User: The target is a FadR/GntR family transcriptional regulator from Gammaproteobacteria.

Target sequence: VGTYALEPSGGGDFRVDPADIATVRDVLVLLELRVCLESEAAGLAAVRRSETQLAEMRRALDAFKSALDSGGDTITPDFQFHLLVSQSTDNRYFADLMSHLG

Starting antibody Fv, numbered sequentially along each chain (H: heavy, L: light, target unprefixed): VH: EVQLVQSGAEVKKPGESLKISCKGSGYSFTSHDIGWVRQMPGKGLEWMGIIIPEKSKARYSPSFQGQVTISADKSISTAYLQWSSLKASDTAMYYCARHSDEGFDLDFWGQGTLVTVSS VL: DIQMTQSPSSLSASVGDRVTITCRASQSVLKYLNWYQQKPGKAPKLLIYAASNLQSGVPSRFSGSGSGTDFTLTISSLQPEDFATYYCQQDYIPPFTFGQGTKVEVK

Co-folded model of the target and the binder:
Amino acid sequence: VGTYALEPSGGGDFRVDPADIATVRDVLVLLELRVCLESEAAGLAAVRRSETQLAEMRRALDAFKSALDSGGDTITPDFQFHLLVSQSTDNRYFADLMSHLG
Amino acid sequence: EVQLVQSGAEVKKPGESLKISCKGSGYSFTSHDIGWVRQMPGKGLEWMGIIIPEKSKARYSPSFQGQVTISADKSISTAYLQWSSLKASDTAMYYCARHSDEGFDLDFWGQGTLVTVSS
Amino acid sequence: DIQMTQSPSSLSASVGDRVTITCRASQSVLKYLNWYQQKPGKAPKLLIYAASNLQSGVPSRFSGSGSGTDFTLTISSLQPEDFATYYCQQDYIPPFTFGQGTKVEVK
Repeated sequence: VGTYALEPSGGGDFRVDPADIATVRDVLVLLELRVCLESEAAGLAAVRRSETQLAEMRRALDAFKSALDSGGDTITPDFQFHLLVSQSTDNRYFADLMSHLG
Repeated sequence: EVQLVQSGAEVKKPGESLKISCKGSGYSFTSHDIGWVRQMPGKGLEWMGIIIPEKSKARYSPSFQGQVTISADKSISTAYLQWSSLKASDTAMYYCARHSDEGFDLDFWGQGTLVTVSS
Repeated sequence: DIQMTQSPSSLSASVGDRVTITCRASQSVLKYLNWYQQKPGKAPKLLIYAASNLQSGVPSRFSGSGSGTDFTLTISSLQPEDFATYYCQQDYIPPFTFGQGTKVEVK
């Protein structure tokens, strides 16, 4: 499971309102949306990513492993990896949405 | 055989514009990114930035942001480095180099373009 | 920016010598460290990538080691064609900075 966080609004009108995340059911429905977005983003990224983007993803994964081995912060490199995947879709709305969902 | 062939040496005056080229052959041009490296006379190597030809997107070292323009024309397998107004301090050898498909190591290099800027 | 510092700045050596050059990064670059050789008037040539992987066509007398912040390039038995300047470069986080170079000269 990747990093999950509620992001403050950064741009555009879509955002997750903390007041709307009041129950376990609210979290589960948001996760359902996130699974759809991440699954589609991964498929698009696999086809559309550049070599630079792939190299950046590998660095984020290596940083994650290094943090696990040293007991450090794994949340930041995990988030960076998923953001890079969304950015590698060539569809800025995937990256925007994933940034808002965390 | 992978080759990067750069345009010839340039002698310019301060304030003039310049665009130098780097033509790739022997590989699928958009499958690899192209980096630019400066070497001032008698000095070491400085990474200037990268062009991602498939995306037409450049990234710059902070030292070169706003100082040069990096671009590519994938239809002719060519990357470019461009100045709008040259300075004497731009006198240097400029290399293009290909980033490997699994990293940012520079696995093939052009022969270099010497740019001399003097009054 | 990640600063890369090479030691020594220059050295004199004879054919057959074992030569060791070090490179230190100002912060961890994990294994993302490359070594290049440059002869006068020529473009640089990649020797080692990812700290220890020998580039195709590079003689086996060259080797790289290290991870994190401390890296070493070793030439096990120096040959006449190895007199050159050697650069390390981190390729972990842009800008992908080079060390200042180490000149290996004939003694």

Advisor: All structures and outcomes here are computed predictions, with no experimental check.

User: The first step combines H:S31D, H:D101E, H:G103N and H:F104V. H:Phe104 packs against Thr52, Ala55 and Arg59. H:Ser31 grazes Glu51, H:Asp101 grazes Glu51 and Arg58, and H:Gly103 grazes Ala55 and Arg59.

Advisor: Predicted binding is essentially unchanged, so the starting design remains the parent sequence. H:Asn103 gains a backbone hydrogen bond to Arg59, but H:Val104 reaches only Ala55, and H:Glu101 brings negative charge against Glu51. Gains and losses may cancel.

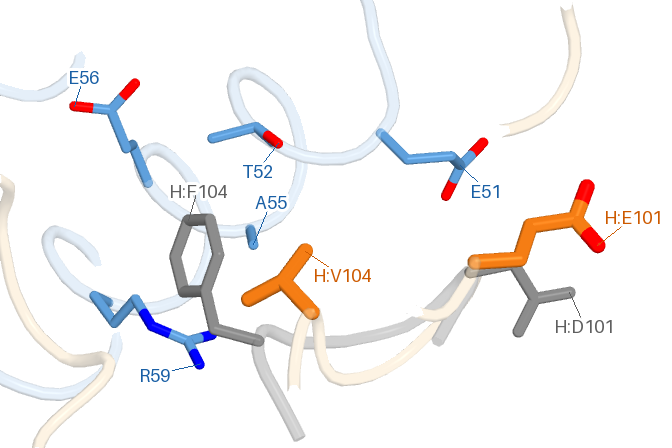
H:F104V and H:D101E near Glu51, Ala55 and Arg59, with old side chains gray, new ones orange and target residues blue. Each close-up shows one of several predicted models, with close polar atoms joined by dashes; the text counts only contacts that most of the models share.

User: What about H:I52W, H:R59H, H:E102L and H:F104Y? H:Ile52 and H:Phe104 both touch Thr52, H:Arg59 forms a salt bridge with Glu56, and H:Glu102 skims Glu51 and Arg58.

Advisor: This scores below the parent sequence and is dropped. Its placement is too uncertain to read contacts, but losing the salt bridge and adding bulk near Thr52 could both hurt.

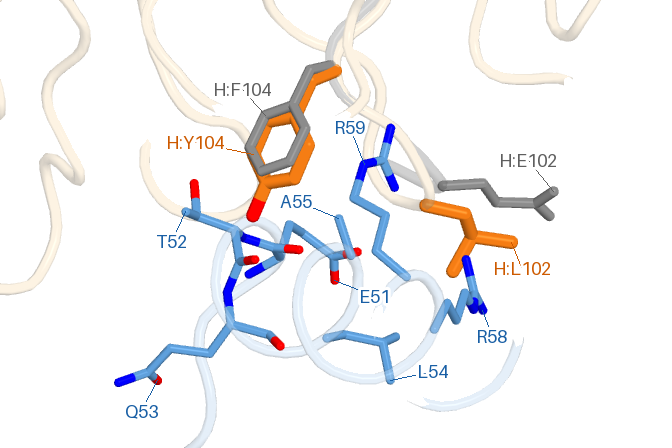
H:F104Y and H:E102L overlaid on the parent pose near Thr52, Arg58 and Arg59.

User: Next come H:D101N, H:G103K, H:F104K and L:Y92N. H:Asp101 lies near Arg58, H:Gly103 brushes Arg59, and H:Phe104 and L:Tyr92 rest against that arginine.

Advisor: Predicted affinity is lower, and the parent sequence stays. No reliable pose emerges. Two lysines near Arg59 may repel it, while the aromatic rings that covered it are gone.

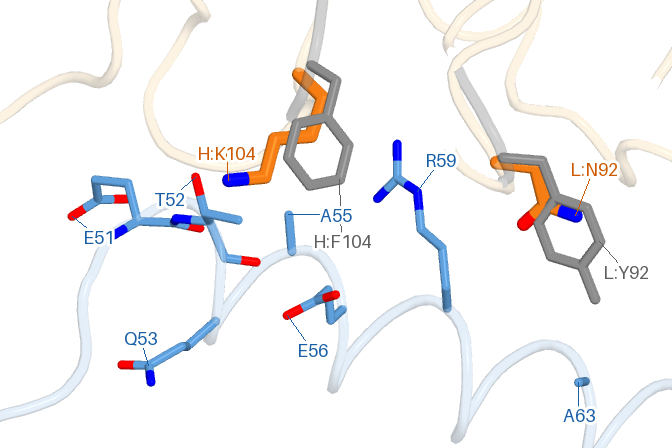
H:F104K and L:Y92N overlaid on the parent pose around Ala55 and Arg59.

User: And H:E54A, H:R59P, H:F104Y and L:Y32D? H:Glu54 grazes Arg49, H:Arg59 pairs with Glu56, H:Phe104 covers Ala55, and L:Tyr32 lies against Arg59 while hydrogen bonding to Asp62.

Advisor: The set is predicted to destabilize the complex and is discarded. The binding geometry is unresolved, though proline cannot keep the salt bridge, and L:Asp32 would face another acid, Asp62.

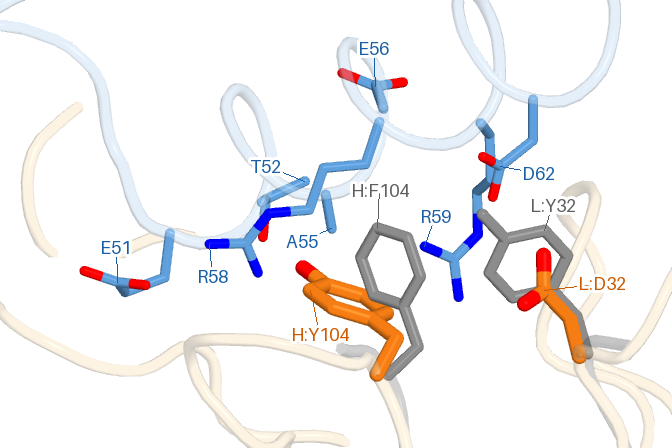
H:F104Y and L:Y32D overlaid on the parent pose beside Arg59 and Asp62.

User: Consider H:I52D, H:K55D, H:E102K and L:Y32E. H:Lys55 bonds to the Arg48 backbone, touches Ser50 and pairs with Asp90. H:Ile52 meets Thr52, H:Glu102 skims Arg58, and L:Tyr32 bonds to Asp62.

Advisor: Predicted binding is reduced, so none is kept. Without a dependable pose, repulsion is only an inference: acids would face Asp90 and Asp62, and a lysine would approach Arg58.

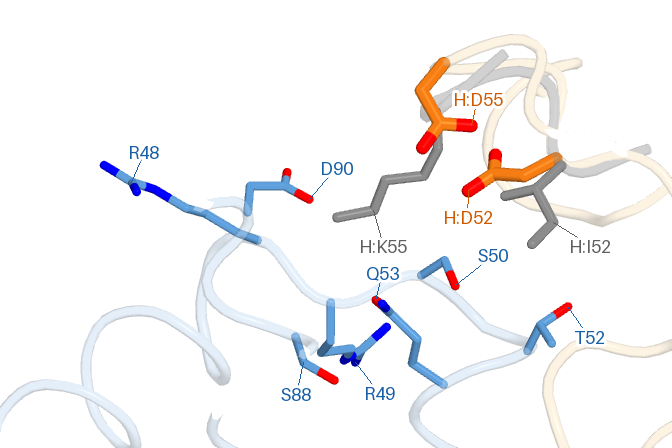
H:K55D and H:I52D overlaid on the parent pose near Arg48, Thr52 and Asp90.

User: How do H:S31H, H:K55N, H:F104Y and L:L30Q fare? The original residues contact Glu51 (lightly), Asp90, Ala55 and Asp62, respectively.

Advisor: They score below the parent sequence, which stands, and give no trustworthy pose. Asparagine would forfeit the Asp90 salt bridge. Every set containing H:F104Y has lost ground, but none isolates it.

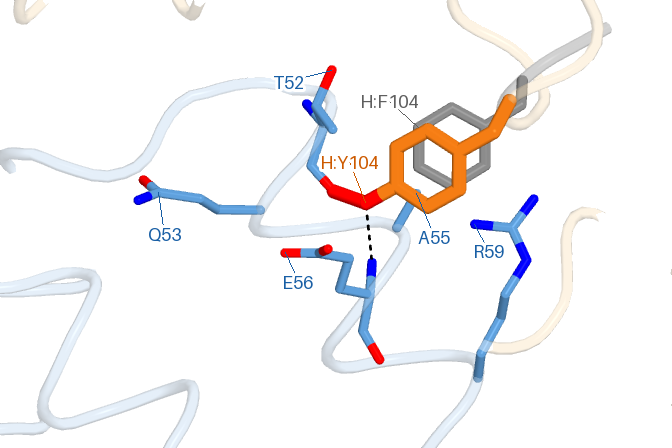
H:F104Y near Thr52, Ala55 and Arg59.

User: What does H:G103E do alone? The glycine only brushes Ala55 and Arg59.

Advisor: Predicted binding is improved, and this becomes the parent sequence. H:Glu103 forms a salt bridge with Arg59, and L:Leu30 gains contact with Ala63. The likely benefit is a negative charge reaching the arginine from a position that had no side chain.

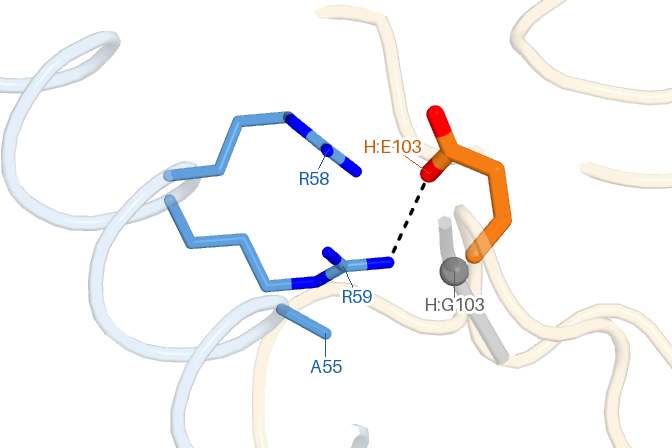
H:G103E beside Ala55, Arg58 and Arg59.

User: Now take H:E54F, H:K55R, H:F104S and L:Y92K. H:Glu54 has no lasting contact, H:Lys55 holds Arg48 and Asp90, H:Phe104 spans Thr52, Ala55, Glu56 and Arg59, and L:Tyr92 leans on Arg59.

Advisor: Predicted affinity is far lower, and the set is dropped. The antibody has no clear placement. Serine probably sacrifices nonpolar packing, while L:Lys92 may repel Arg59.

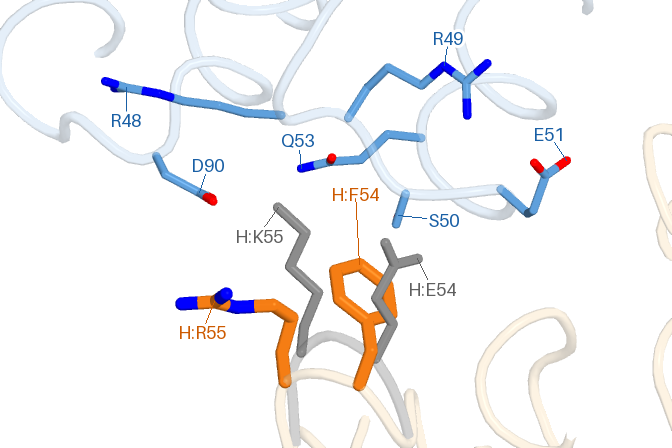
H:K55R and H:E54F overlaid on the parent pose near Arg48, Arg49 and Asp90.

User: What of H:I52L, H:E102R, H:F104W and L:Y32H? H:Ile52 and H:Phe104 touch Thr52, the H:Glu102 backbone bonds to Arg58, and L:Tyr32 engages Arg59 and Asp62.

Advisor: These score far below the parent sequence and are left behind. Contacts cannot be assigned, but arginine beside Arg58 and an oversized tryptophan against the helix are plausible liabilities.

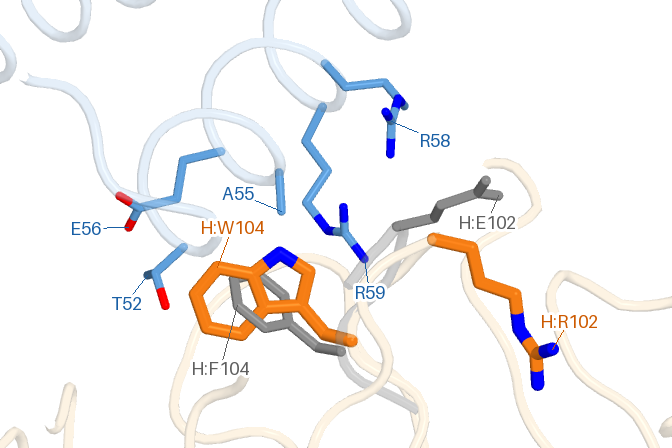
H:F104W and H:E102R overlaid on the parent pose near Ala55, Arg58 and Arg59.

User: This step has H:S100A, H:D101K, H:E102G and H:F104L. H:Ser100 makes no steady contact, H:Asp101 grazes Glu51, H:Glu102 bonds to Arg58 through its backbone, and H:Phe104 lies across the helix from Thr52 to Arg59.

Advisor: Together they are predicted to stabilize the complex, and all four join the parent sequence. H:Lys101 settles against Glu51, the H:Gly102 backbone bonds to Glu51 and Arg58, and H:Leu104 still covers Thr52, Ala55 and Arg59. H:Ala100 makes no contact. Nearby, H:Asp33 gains a bond to Ser50, while H:Ile52 leaves Thr52. Opposite charge at Glu51 and a closer backbone approach may help, though no single mutation can be credited.

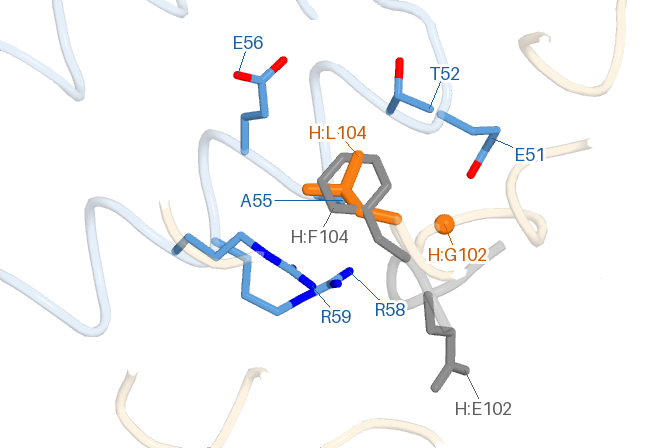
H:F104L and H:E102G near Glu51, Thr52, Ala55, Arg58 and Arg59.

User: And H:D33K alone? The aspartate hydrogen bonds to Ser50 and Thr52 and sits against the latter.

Advisor: Predicted binding is sharply reduced, so H:Asp33 stays. No convincing pose remains. A short carboxylate can accept hydrogen bonds here, whereas lysine is longer and only donates them, which probably explains the loss.

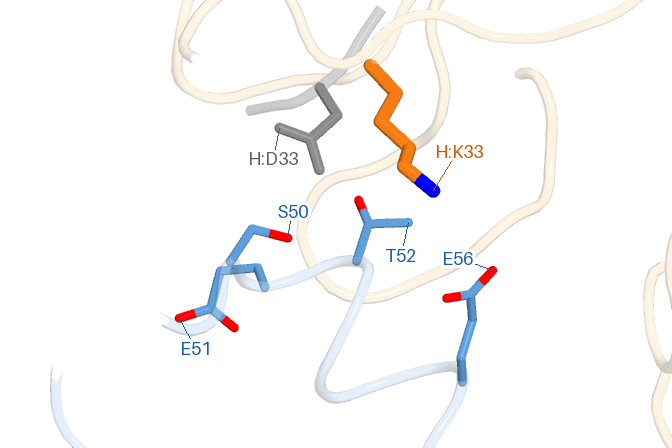
H:D33K near Ser50, Glu51 and Thr52.

User: Next are H:G102N, L:L30Y, L:Y32W and L:D91T. H:Gly102 bonds to Glu51 and Arg58, L:Leu30 and L:Tyr32 touch Asp62, and L:Asp91 holds Arg59 by a salt bridge and a backbone hydrogen bond.

Advisor: Predicted affinity falls much lower, and the parent sequence is retained. The pose is indeterminate. Threonine cannot supply the salt bridge, and larger rings may crowd Asp62.

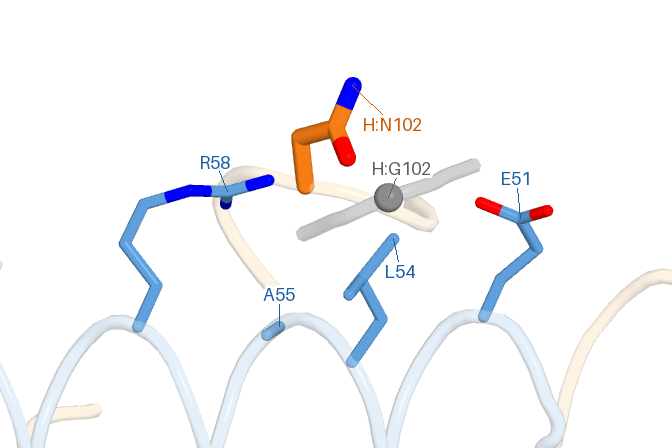
H:G102N overlaid on the parent pose near Glu51, Ala55 and Arg58.

User: What happens with H:I52E, H:H99P, L:P94L and L:F96L? H:Ile52 now touches Ser50 and Gln53, H:His99 rests on Thr52, L:Pro94 skims Glu56, and L:Phe96 has no consistent contact.

Advisor: This scores above the parent sequence and replaces it. H:Glu52 keeps the Ser50 contact, L:Leu94 grazes Thr52 and Glu56, and neither H:Pro99 nor L:Leu96 steadily touches the target. Elsewhere, H:Lys57 gains a salt bridge with Asp90, and H:Asp33 trades its Ser50 bond for one to the Thr52 backbone while packing against Glu51. The mutated residues' own contacts do not explain the gain, which may come from repositioned neighbors.

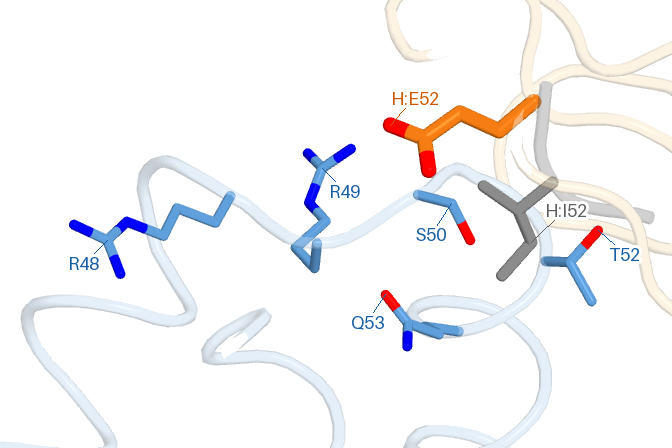
H:I52E near Arg49, Ser50 and Gln53.

User: How about H:I50R? The isoleucine makes only slight contact with Thr52.

Advisor: It is predicted to destabilize the complex and is not kept. H:Arg50 hydrogen bonds to Thr52, but H:Asp33 loses its Thr52 backbone bond and Glu51 contact, and the salt bridge H:Lys101 now makes with Glu51 gives way to simple packing. The new bond seems to cost more useful ones.

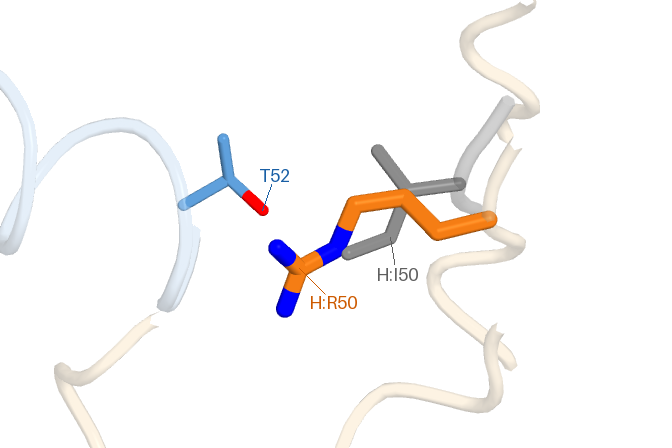
H:I50R beside Thr52.

User: Now H:S31R, H:K57H, H:G102W and L:D91W. H:Ser31 grazes Glu51, the H:Gly102 backbone bonds to it, and H:Lys57 and L:Asp91 pair with Asp90 and Arg59, respectively.

Advisor: Predicted binding is greatly reduced, leaving the parent sequence in place. The docking is uncertain, but both salt bridges would probably go, and tryptophan may not fit where glycine approaches the helix.

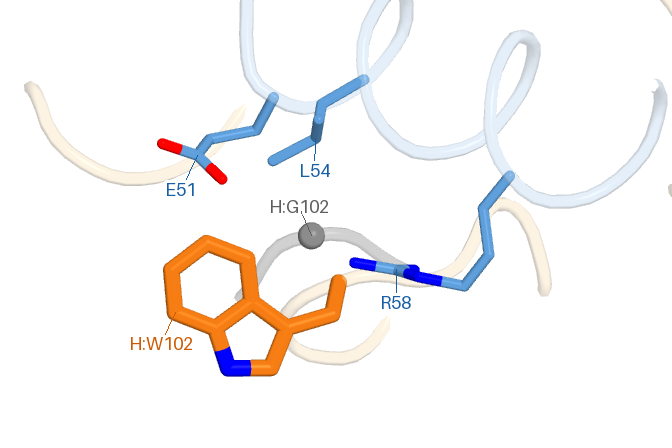
H:G102W near Glu51, Leu54 and Arg58.

User: What about H:S31D by itself, where the serine just brushes Glu51?

Advisor: Predicted affinity is about the same, so H:Ser31 remains. The aspartate also only brushes Glu51, and H:Asp33 loses its packing there. Position 31 appears too peripheral for this charge to matter much.

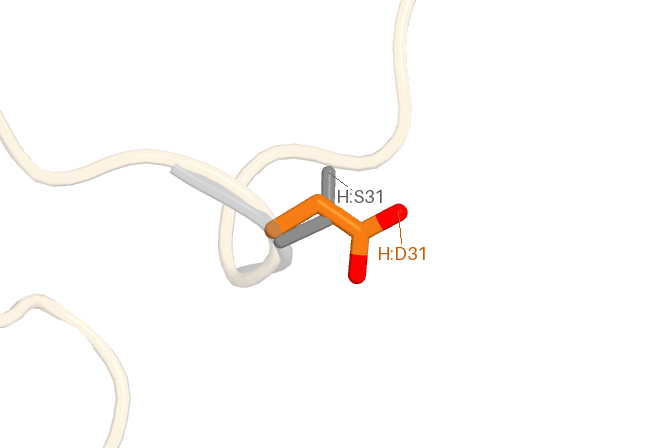
H:S31D, with no target residue close enough to draw.

User: Take H:K101L, L:L30A, L:Y92V and L:L94M. H:Lys101 pairs with Glu51, L:Leu30 touches Asp62 and Ala63, L:Tyr92 lies on Arg59, and L:Leu94 skims Thr52 and Glu56.

Advisor: The variant scores well below the parent sequence and is set aside. The pose shifts, and H:Leu101, H:Gly102 and H:Asp33 all lose Glu51. L:Ala30 keeps Asp62, L:Val92 keeps Arg59, and L:Met94 meets Glu56. New light-chain contacts with Ser66 and Gln80 apparently cannot replace the heavy chain's hold.

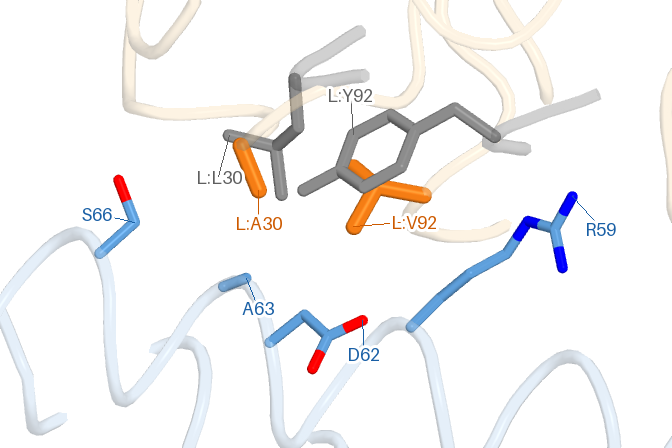
L:L30A and L:Y92V near Arg59, Asp62 and Ala63.

User: And H:K101A, H:L104Q, L:D91L and L:L94T? H:Lys101 and L:Asp91 form salt bridges with Glu51 and Arg59, H:Leu104 covers Thr52, Ala55 and Arg59, and L:Leu94 grazes Glu56.

Advisor: They are predicted to destabilize the complex severely and are discarded. The antibody shifts, H:Ala101 and H:Gln104 disengage, and L:Leu91 only skims Arg59. L:Thr94 bonds to Glu56, and other bonds form to Arg49, Gln53 and Gln80, but these seem poor substitutes for two salt bridges and the central nonpolar contact.

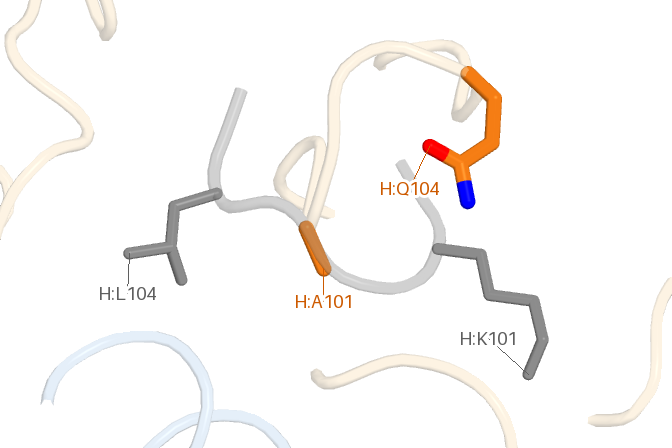
H:L104Q and H:K101A with the old binder laid onto the new pose and no target residue close enough to draw.

User: Which design is best overall, and what does this target want?

Advisor: The best carries H:I52E, H:H99P, H:S100A, H:D101K, H:E102G, H:G103E, H:F104L, L:P94L and L:F96L. Its predicted affinity is far higher than the starting design's, with moderate confidence in the interface.

Final sequence: VH: EVQLVQSGAEVKKPGESLKISCKGSGYSFTSHDIGWVRQMPGKGLEWMGIIEPEKSKARYSPSFQGQVTISADKSISTAYLQWSSLKASDTAMYYCARPAKGELDLDFWGQGTLVTVSS VL: DIQMTQSPSSLSASVGDRVTITCRASQSVLKYLNWYQQKPGKAPKLLIYAASNLQSGVPSRFSGSGSGTDFTLTISSLQPEDFATYYCQQDYILPLTFGQGTKVEVK

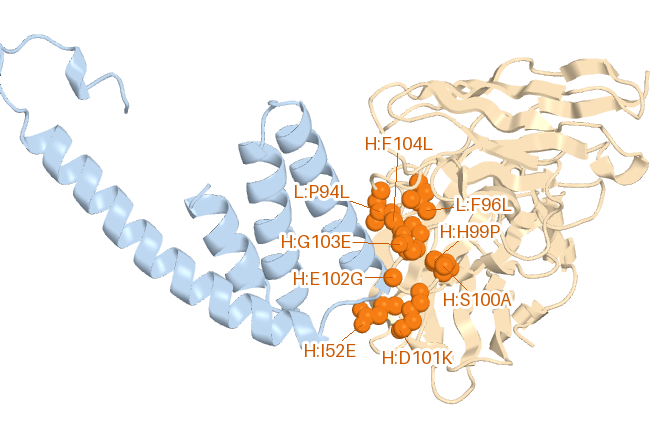
The final complex, with the target pale blue, the binder pale orange and mutated side chains as orange spheres.

The predictions favor matching the charges along the helix from Glu51 to Asp62. Arg59 is central, taking acids at H:Glu103 and L:Asp91 and aromatic packing from L:Tyr32 and L:Tyr92. H:Glu103 also pairs with Arg58. The target's Glu51, Glu56 and Asp90 are met by basic H:Lys101, H:Arg59 and H:Lys57, while H:Lys55 bonds to the Arg48 backbone.

Thr52 favors a short hydrogen-bond acceptor, H:Asp33. H:Leu104 supplies a medium-sized nonpolar side chain over Ala55, and H:Gly102 brings backbone close to Glu51. At the far end, L:Tyr32 bonds to Asp62 and L:Leu30 covers Asp62 and Ala63.

The predictions argue against lysine at H:33 and arginine at H:50, each tested alone. Less directly, since the evidence comes from combined mutations, they disfavor polar or very bulky residues at H:104, like charges facing the target's arginines, and giving up established salt bridges for scattered hydrogen bonds.